Design review: a minibinder for a Bacillaceae PssE/Cps14G family polysaccharide biosynthesis glycosyltransferase

Target sequence: MIFVTVGTQKFPFDRLFIELDRLIGEGLLKEEVIAQIGYTKYQPKNFSTSQFLTEDEVEKYMNSSKIVITHAGTSSIINCMKKKKKTVVIPRLSKFNEHIDDHQIEIATLFKEKNAVELVENIEDLQKKIQECESKEYNFLTFDNQLLLASIRDYITGN

Starting binder: SKERRRAQIVLDLLKANGNNEAMRLLDKYGERKVEEAKSSDEDSESSYEIAERAIMKVLAKAFDRILAQ

A model of the two together, with the target as the first chain:
């Protein structure tokens, strides 16, 4: 099973769900897909969707998934790292009216450079990146709360 | 700006990781900066804007140590 989650931003993400629906409808992706689609306007025909999920539902679907497909929200990516889930990331882009700016590109690039996620820059590559993700090994980053705290404290006190 | 975006990434990380002590330290720092600004008598930002800017500056400085390595 592949779990798809795209956050709660009040912007569509049609580009992703049109391509996913095409891949499933054409038999090019055979895994079961369960998707949280947010404010996406496109209505997929070939897989189960919900607009929003509870935290418990997200945890349930993430735990049962082999691969997570998601936007480049920091919280979404970090949750995948904590659960050691192979993750395919599609950053939301302002040119497609998917967000107010392109900040998700920087987030996605950061985690790709650390070999933590698979990055889709062109949606036409989605199928290839899903296939590669199944066989690749990733660096599932962890963030020690004490290191996070010390870094903040040092800058506050260090002037 | 790029600096503001990096600060927001670190803030999101702290929230996602449940690092409440770091969040409280940032809040206290913002309050200190508001108090320092009151002594200037300048027509200036709201208390919220002063605190936010100060907190975002710390988060941007922390980015390289926390995420860019």
């Amino acid at each position: 099973m592949i779990f798809v989650t795209v956050g709660t931003q009040k912007f569509p993400f049609d580009r992703l769900f049109i391509e996913l629906d095409r891949l499933i409808g054409e038999g090019l992706l055979k895994e079961e897909v369960i998707a949280q689609i947010g404010y996406t306007k496109y209505q997929p025909k070939n897989f189960s969707t919900s607009q929003f999920l509870t935290e418990d539902e997200v945890e349930k679907y993430m735990n049962s998934s082999k691969i997570v497909i998601t936007h480049a929200g920091t919280s979404s990516i970090i949750n995948c790292m904590k659960k050691k889930k192979k993750t395919v990331v599609i950053p939301r882009l302002s040119k497609f009216n998917e967000h107010i700016d392109d900040h998700q590109i920087e987030i996605a690039t950061l985690f790709k450079e650390k070999n933590a996620v698979e990055l889709v820059e062109n949606i036409e590559d989605l199928q290839k990146k899903i296939q590669e993700c199944e066989s690749k090994e990733y660096n599932f980053l962890t963030f020690d709360n004490q290191l996070l705290l010390a870094s903040i404290r040092d800058y506050i006190t260090g002037n | 700006s790029k600096e503001r975006r990096r600060a927001q990434i670190v803030l999101d990380l702290l929230k996602a990781n449940g690092n409440n002590e770091a969040m409280r330290l940032l809040d206290k720092y913002g309050e200190r900066k508001v108090e320092e600004a009151k002594s200037s008598d300048e027509d200036s930002e709201s208390s919220y804007e002063i605190a936010e800017r100060a907190i975002m500056k710390v988060l941007a400085k922390a980015f390289d140590r926390i995420l860019a390595q």

All structures and effects described here are computational predictions, assessed at the binding interface rather than measured.

The first step swaps K2R, N17T and A68E in the binder, and predicted affinity is about unchanged. Thr17 keeps hydrogen bonding to the target's Asn145 but loses the bonds Asn17 makes to target Lys82 and the Phe143 backbone, suggesting that these are dispensable. Binder positions 2 and 68 only graze the target, before and after. The starting design stays. (Throughout, residues numbered above 69 are the target's, and the rest are the binder's.)

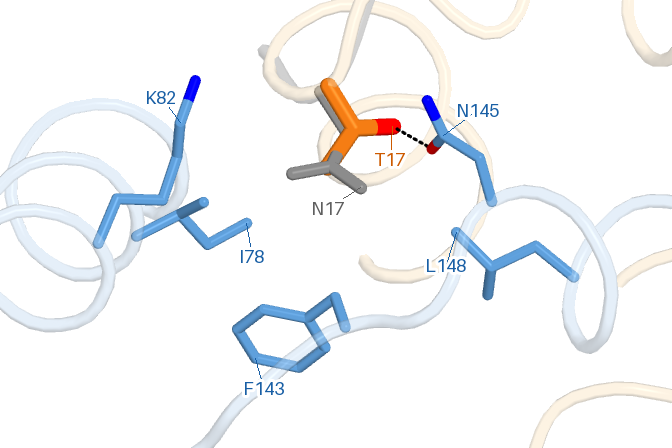
N17T beside target Lys82, Phe143 and Asn145, with the old side chain gray, the new one orange and target residues blue. Here and below, any dashes link polar atoms that lie close in one sampled model; the text counts only contacts that most of the models share.

With R6L, I9L, N19V and K61R, the modelled interface deteriorates sharply. No reliable binding arrangement emerges, so only the old contacts offer clues. Leucine cannot form Arg6's salt bridge to Glu106, and valine lacks the amide with which loop residue Asn19 can hydrogen bond to Asn145. Either loss could matter, as could reshaping Ile9 against Thr74 and Ile107.

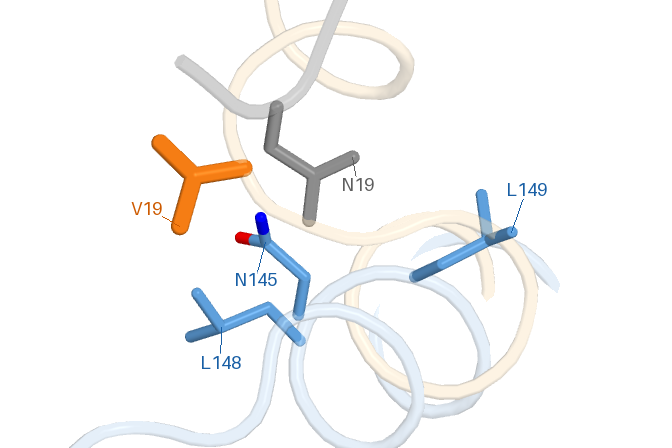
N19V laid onto the earlier design's pose, near target Asn145, Leu148 and Leu149.

A22V, L25R and K61A bring a large decrease in predicted affinity, and the binder's placement is uncertain. In the starting design, Ala22 and Leu25 of helix 2 lie against Leu149, with Leu25 also touching Arg153. Valine may crowd this spot, while Arg25 would put like charges together. Ala61 also removes most of a side chain that rests on Tyr155.

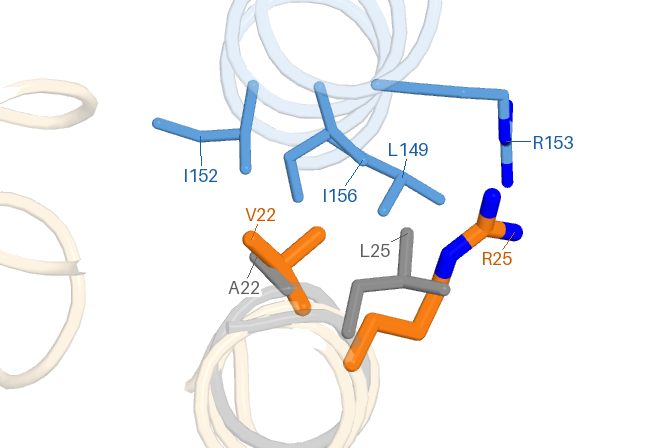
L25R and A22V laid onto the earlier design's pose, near target Leu149, Ile152 and Arg153.

Next come N17E, A62R and L67K, and the modelled interface deteriorates badly, with no dependable pose. Each swap brings a charge to a residue touching nonpolar surface: Asn17 at Leu148, Ala62 at Tyr155, and Leu67 at Leu110 and Phe143. Burying those charges is a plausible cost.

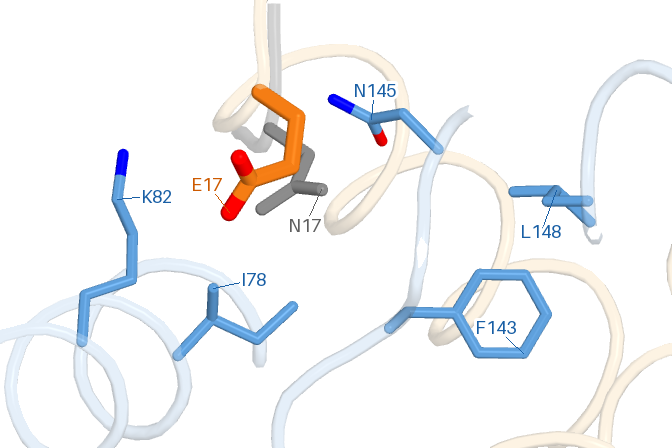
N17E with target Lys82, Phe143, Asn145 and Leu148.

After N19Q, A22V, L26V and L67M, predicted affinity falls steeply, and the model cannot place the binder with confidence. These swaps conserve chemistry but alter shape. Glutamine may overshoot Asn19's partner Asn145, and valine may fall short of Leu26's partner Ile152. Positions 19 and 22 have each now changed in two poor variants, though never alone.

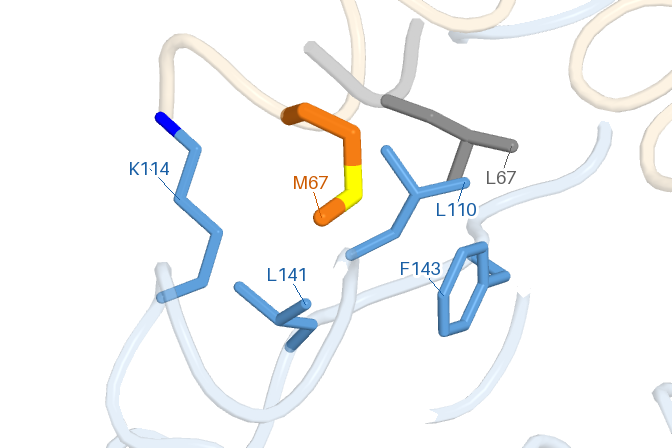
L67M with target Leu110, Lys114, Leu141 and Phe143.

The modelled interface also deteriorates greatly under D12P, L14F and E21H, with no trustworthy complex to inspect. Proline lacks the backbone NH that a helix needs and may distort helix 1 where Asp12 meets Thr74. Phenylalanine may also be too bulky for Leu14's place against Leu148 and Ile152.

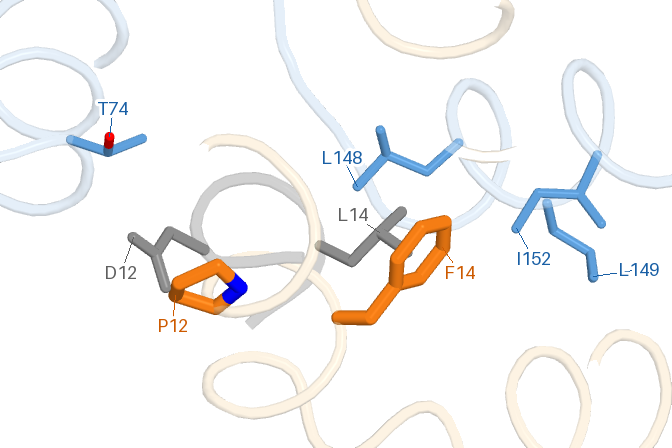
L14F and D12P with target Thr74, Leu148, Leu149 and Ile152.

Combining L13Q, N19V and A62W decreases predicted affinity severely and leaves the pose unresolved. Glutamine brings a polar group to Leu13's site among Ile78, Phe143 and Leu148. Valine again removes the amide at 19, and tryptophan needs far more room than Ala62 occupies beside Tyr155. Any of these could be responsible.

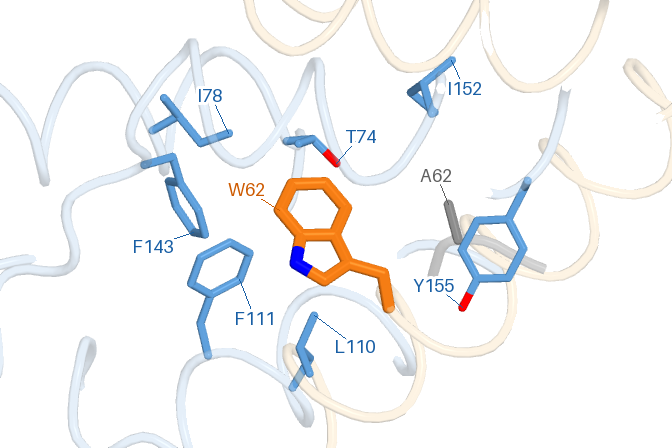
A62W laid onto the earlier design's pose, with target residues including Phe143, Ile152 and Tyr155.

With R5A, D12T and V58A, the modelled interface improves, and this becomes the best design so far. Asp12 touches only Thr74, whereas Thr12 also reaches Ser75 and Ile78, a partly nonpolar patch that probably suits an uncharged side chain with a methyl group. Position 5 shifts its contact from His103 to Glu106, and position 58 from Ile156 to Tyr155. Arg6 gains Leu110 and Ile9 gains Phe111, although Asn17 loses some contacts. The smaller side chains may let the helices settle differently.

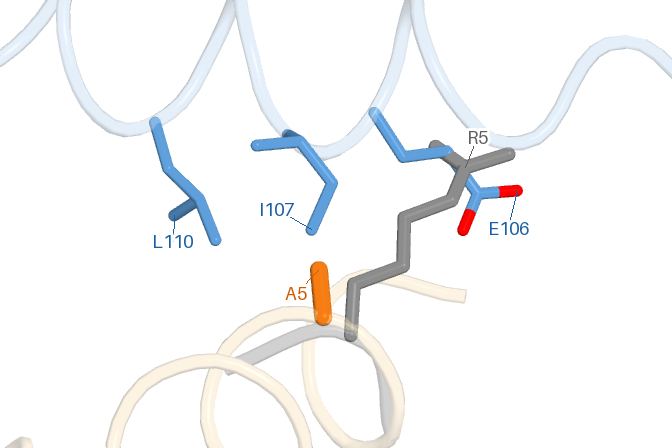
R5A, with the old binder laid onto the new pose, near target Glu106, Ile107 and Leu110.

Adding K2R, A16M and R65D increases predicted affinity, and all three swaps carry forward. Ala16 has no steady contact at this stage, while the longer Met16 reaches Ser75 and Ile78, extending the patch that Thr12 covers. Asp65 adds a hydrogen bond to Ser151 in helix 3's part of the interface. Arg2 keeps the lysine's salt bridge to Glu113 and gains contacts with Glu106 and Leu110. K2R also appears in the neutral first step, so its own contribution is uncertain.

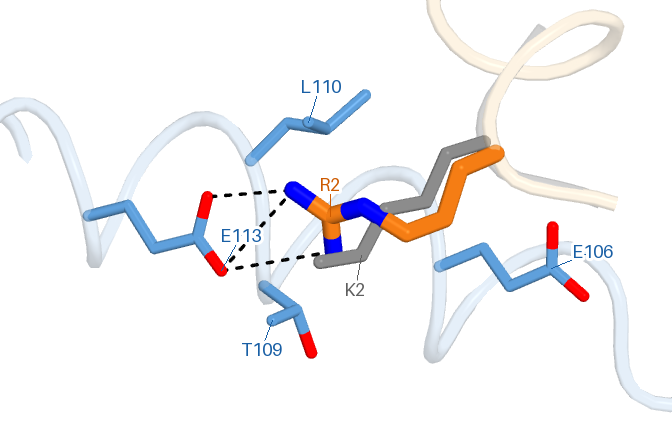
K2R with target Glu106, Thr109, Leu110 and Glu113.

L13Q, L25E, A62N and L67H together cause a large deterioration of the modelled interface. Gln13 retains Phe143 but loses Ile78 and Leu148, and His67 leaves Phe143 and Lys114 to hydrogen bond with Asn145. Glu25 gains a salt bridge to Arg153, while Asn62 finds no stable partner. The new polar bonds apparently cannot offset the cost of putting polar groups along a nonpolar surface.

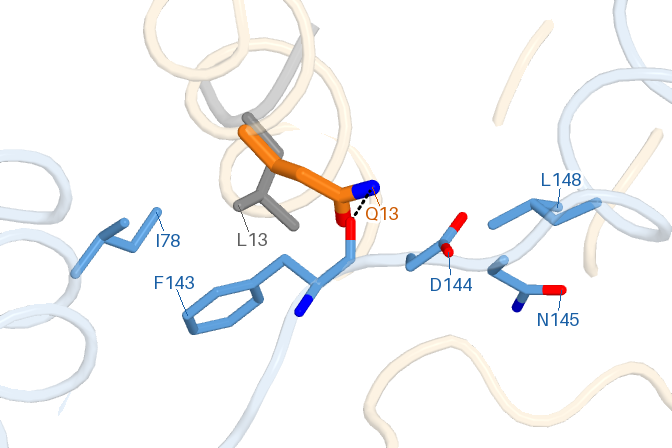
L13Q with target Ile78, Phe143, Asn145 and Leu148.

Predicted affinity holds about level with N17Q, Y29F and K57R, so the best design so far is retained. Gln17 trades a hydrogen bond to Lys82 for one to the Phe143 backbone. Phe29 lies against Tyr155 and Ile156 just as Tyr29 does, suggesting that the hydroxyl adds little. Position 57 stays at the fringe of Tyr155.

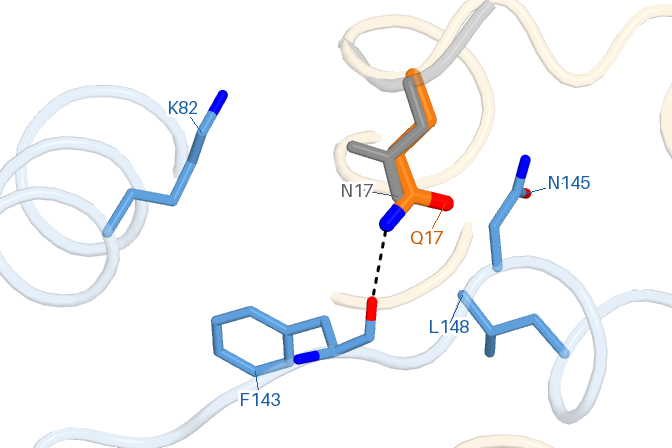
N17Q with target Lys82, Phe143, Asn145 and Leu148.

The next step pairs Y29F and K57R with A22G and L67A, and the modelled interface is essentially no better or worse. Gly22, like the alanine, only brushes Leu149 and Ile152, and Phe29 adds Asn159. Ala67 gives up Phe143 and a backbone hydrogen bond to Lys114, but neighbouring Ile66 picks up Phe143, which may compensate. These swaps are not kept.

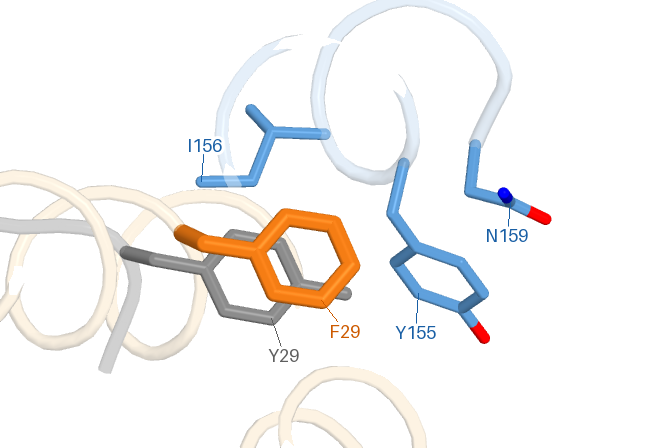
Y29F with target Tyr155, Ile156 and Asn159.

Predicted affinity increases with Q8M, L13A, K61H and I66V, giving a new best design so far. Met8, His61 and Val66 keep their predecessors' partners: Ile107, Tyr155, and Leu147 with Leu148, respectively. Methionine is a more natural match for Ile107 than glutamine is. Ala13 loses Ile78 and Leu148, as Gln13 does, but introduces no polar group. Meanwhile Ile9 reaches Phe143, Met16 reaches Asn79, and Asn17 regains its bond to the Phe143 backbone. A closer seating of helix 1 is possible, but no swap is tested alone.

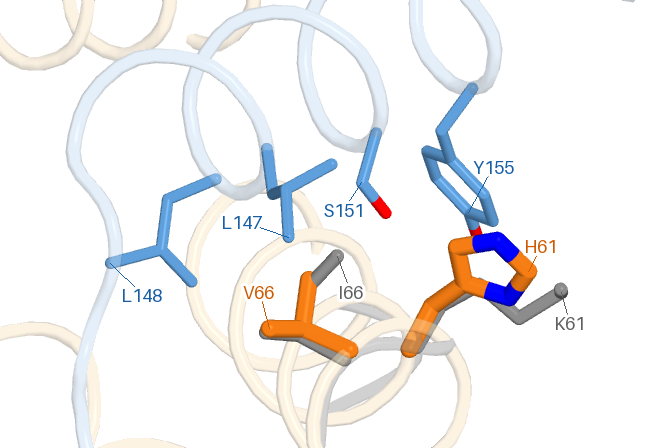
I66V and K61H with target Leu147, Leu148, Ser151 and Tyr155.

Under R6N, I9M and F63L, the modelled interface deteriorates heavily. Asn6 hardly reaches Leu110, which Arg6 lies against, and Met9 trades Leu110 for Ile78. Leu63 contacts Phe143 instead of Phe63's partner Lys114. Met8 also loses Ile107, and Leu67 loses its backbone bond to Lys114. The likely cost is a looser hold on the target helix running from Ile107 to Lys114.

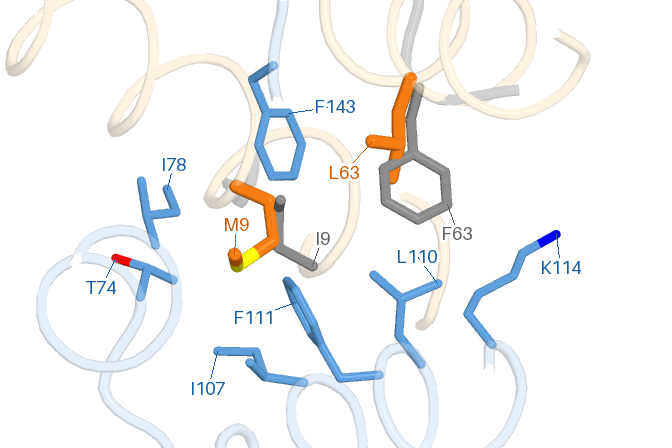
I9M and F63L with target Ile78, Ile107, Leu110, Lys114 and Phe143.

I9A, L14Y and A22G decrease predicted affinity. Ile9 spans Thr74, Ile107, Leu110, Phe111 and Phe143, whereas alanine keeps only Phe143, probably leaving a hydrophobic pocket underfilled. Tyr14 gains hydrogen bonds to the backbone of Leu148 and Leu149, but Asn17 and Asn19 lose their bonds to the target backbone nearby. Gly22 largely lets go of Leu149.

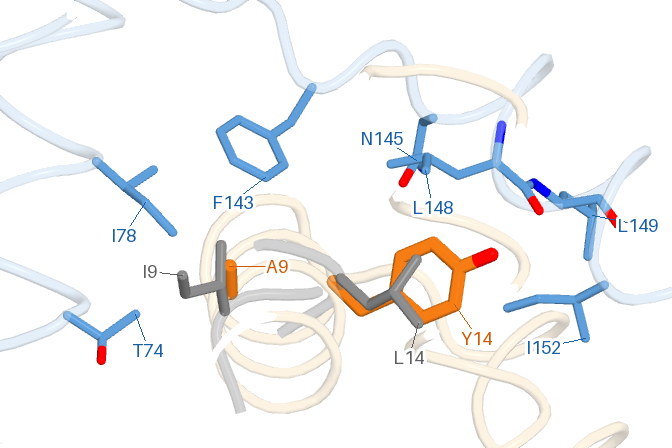
I9A and L14Y with target Thr74, Phe143, Leu148, Leu149 and Ile152.

With T12Y, Y29T, R32I and F63Y, the modelled interface deteriorates by a wide margin. Tyr12, despite its size, loses Thr12's contact with Ile78. Thr29 no longer reaches Tyr155, and Ile32 cannot make Arg32's hydrogen bond to the Ile156 backbone. Tyr63 stays against Lys114. Ile9, Asn17 and Asn19 also lose contacts around Phe143 and Asn145, suggesting that the disturbance spreads beyond the swapped positions.

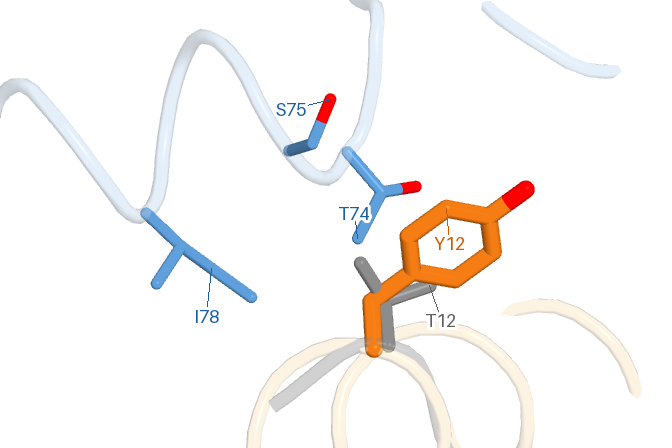
T12Y with target Thr74, Ser75 and Ile78.

The best design overall comes from the thirteenth step and carries K2R, R5A, Q8M, D12T, L13A, A16M, V58A, K61H, R65D and I66V. Its modelled interface is confident and greatly improved over the start.

Final binder: SRERARAMIVLTALKMNGNNEAMRLLDKYGERKVEEAKSSDEDSESSYEIAERAIMKALAHAFDDVLAQ

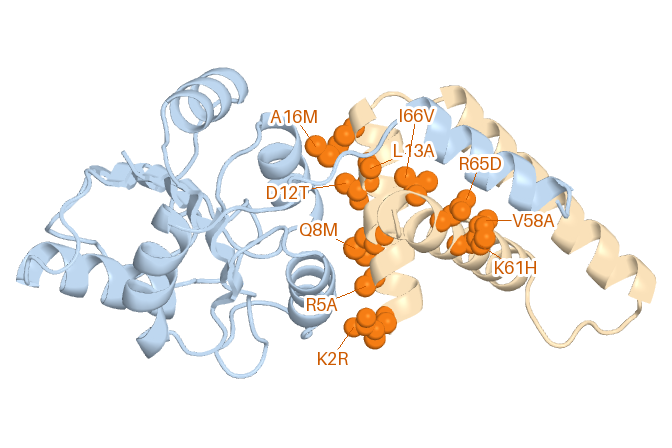
The final complex, with the target pale blue, the binder pale orange and side chains that differ from the start as orange spheres.

The predictions favor a largely nonpolar binding face with closely fitted side chains, though every preference is inferred from grouped swaps. On helix 1, they favor Ile9 in the pocket around Ile107, Leu110, Phe111 and Phe143, flanked by Met8 and the long Arg6. Compact Thr12 and flexible Met16 cover Ser75 and Ile78, with alanine at 5 and 13 and Leu14 against Leu148. Helix 2 is best served by a small residue at 22, leucines at 25 and 26, and an aromatic ring at 29 against Tyr155 and Ile156. Helix 3 contributes Ala58 and His61 at Tyr155, Phe63 at Lys114, and Val66 at Leu147 and Leu148.

The favored polar contacts are Arg2 with Glu113, Asn19 with Asn145, Arg32 with the Ile156 backbone, and Asp65 with Ser151. Position 17 tolerates asparagine, threonine or glutamine. The predictions argue against replacing Ile9 or Asn19, and against proline in helix 1, aromatic bulk at 12 or 14, larger residues at 22 or 62, glutamine at 13, and charge at 25 or 67. Extra hydrogen bonds or salt bridges do not rescue the variants here that give up central nonpolar packing.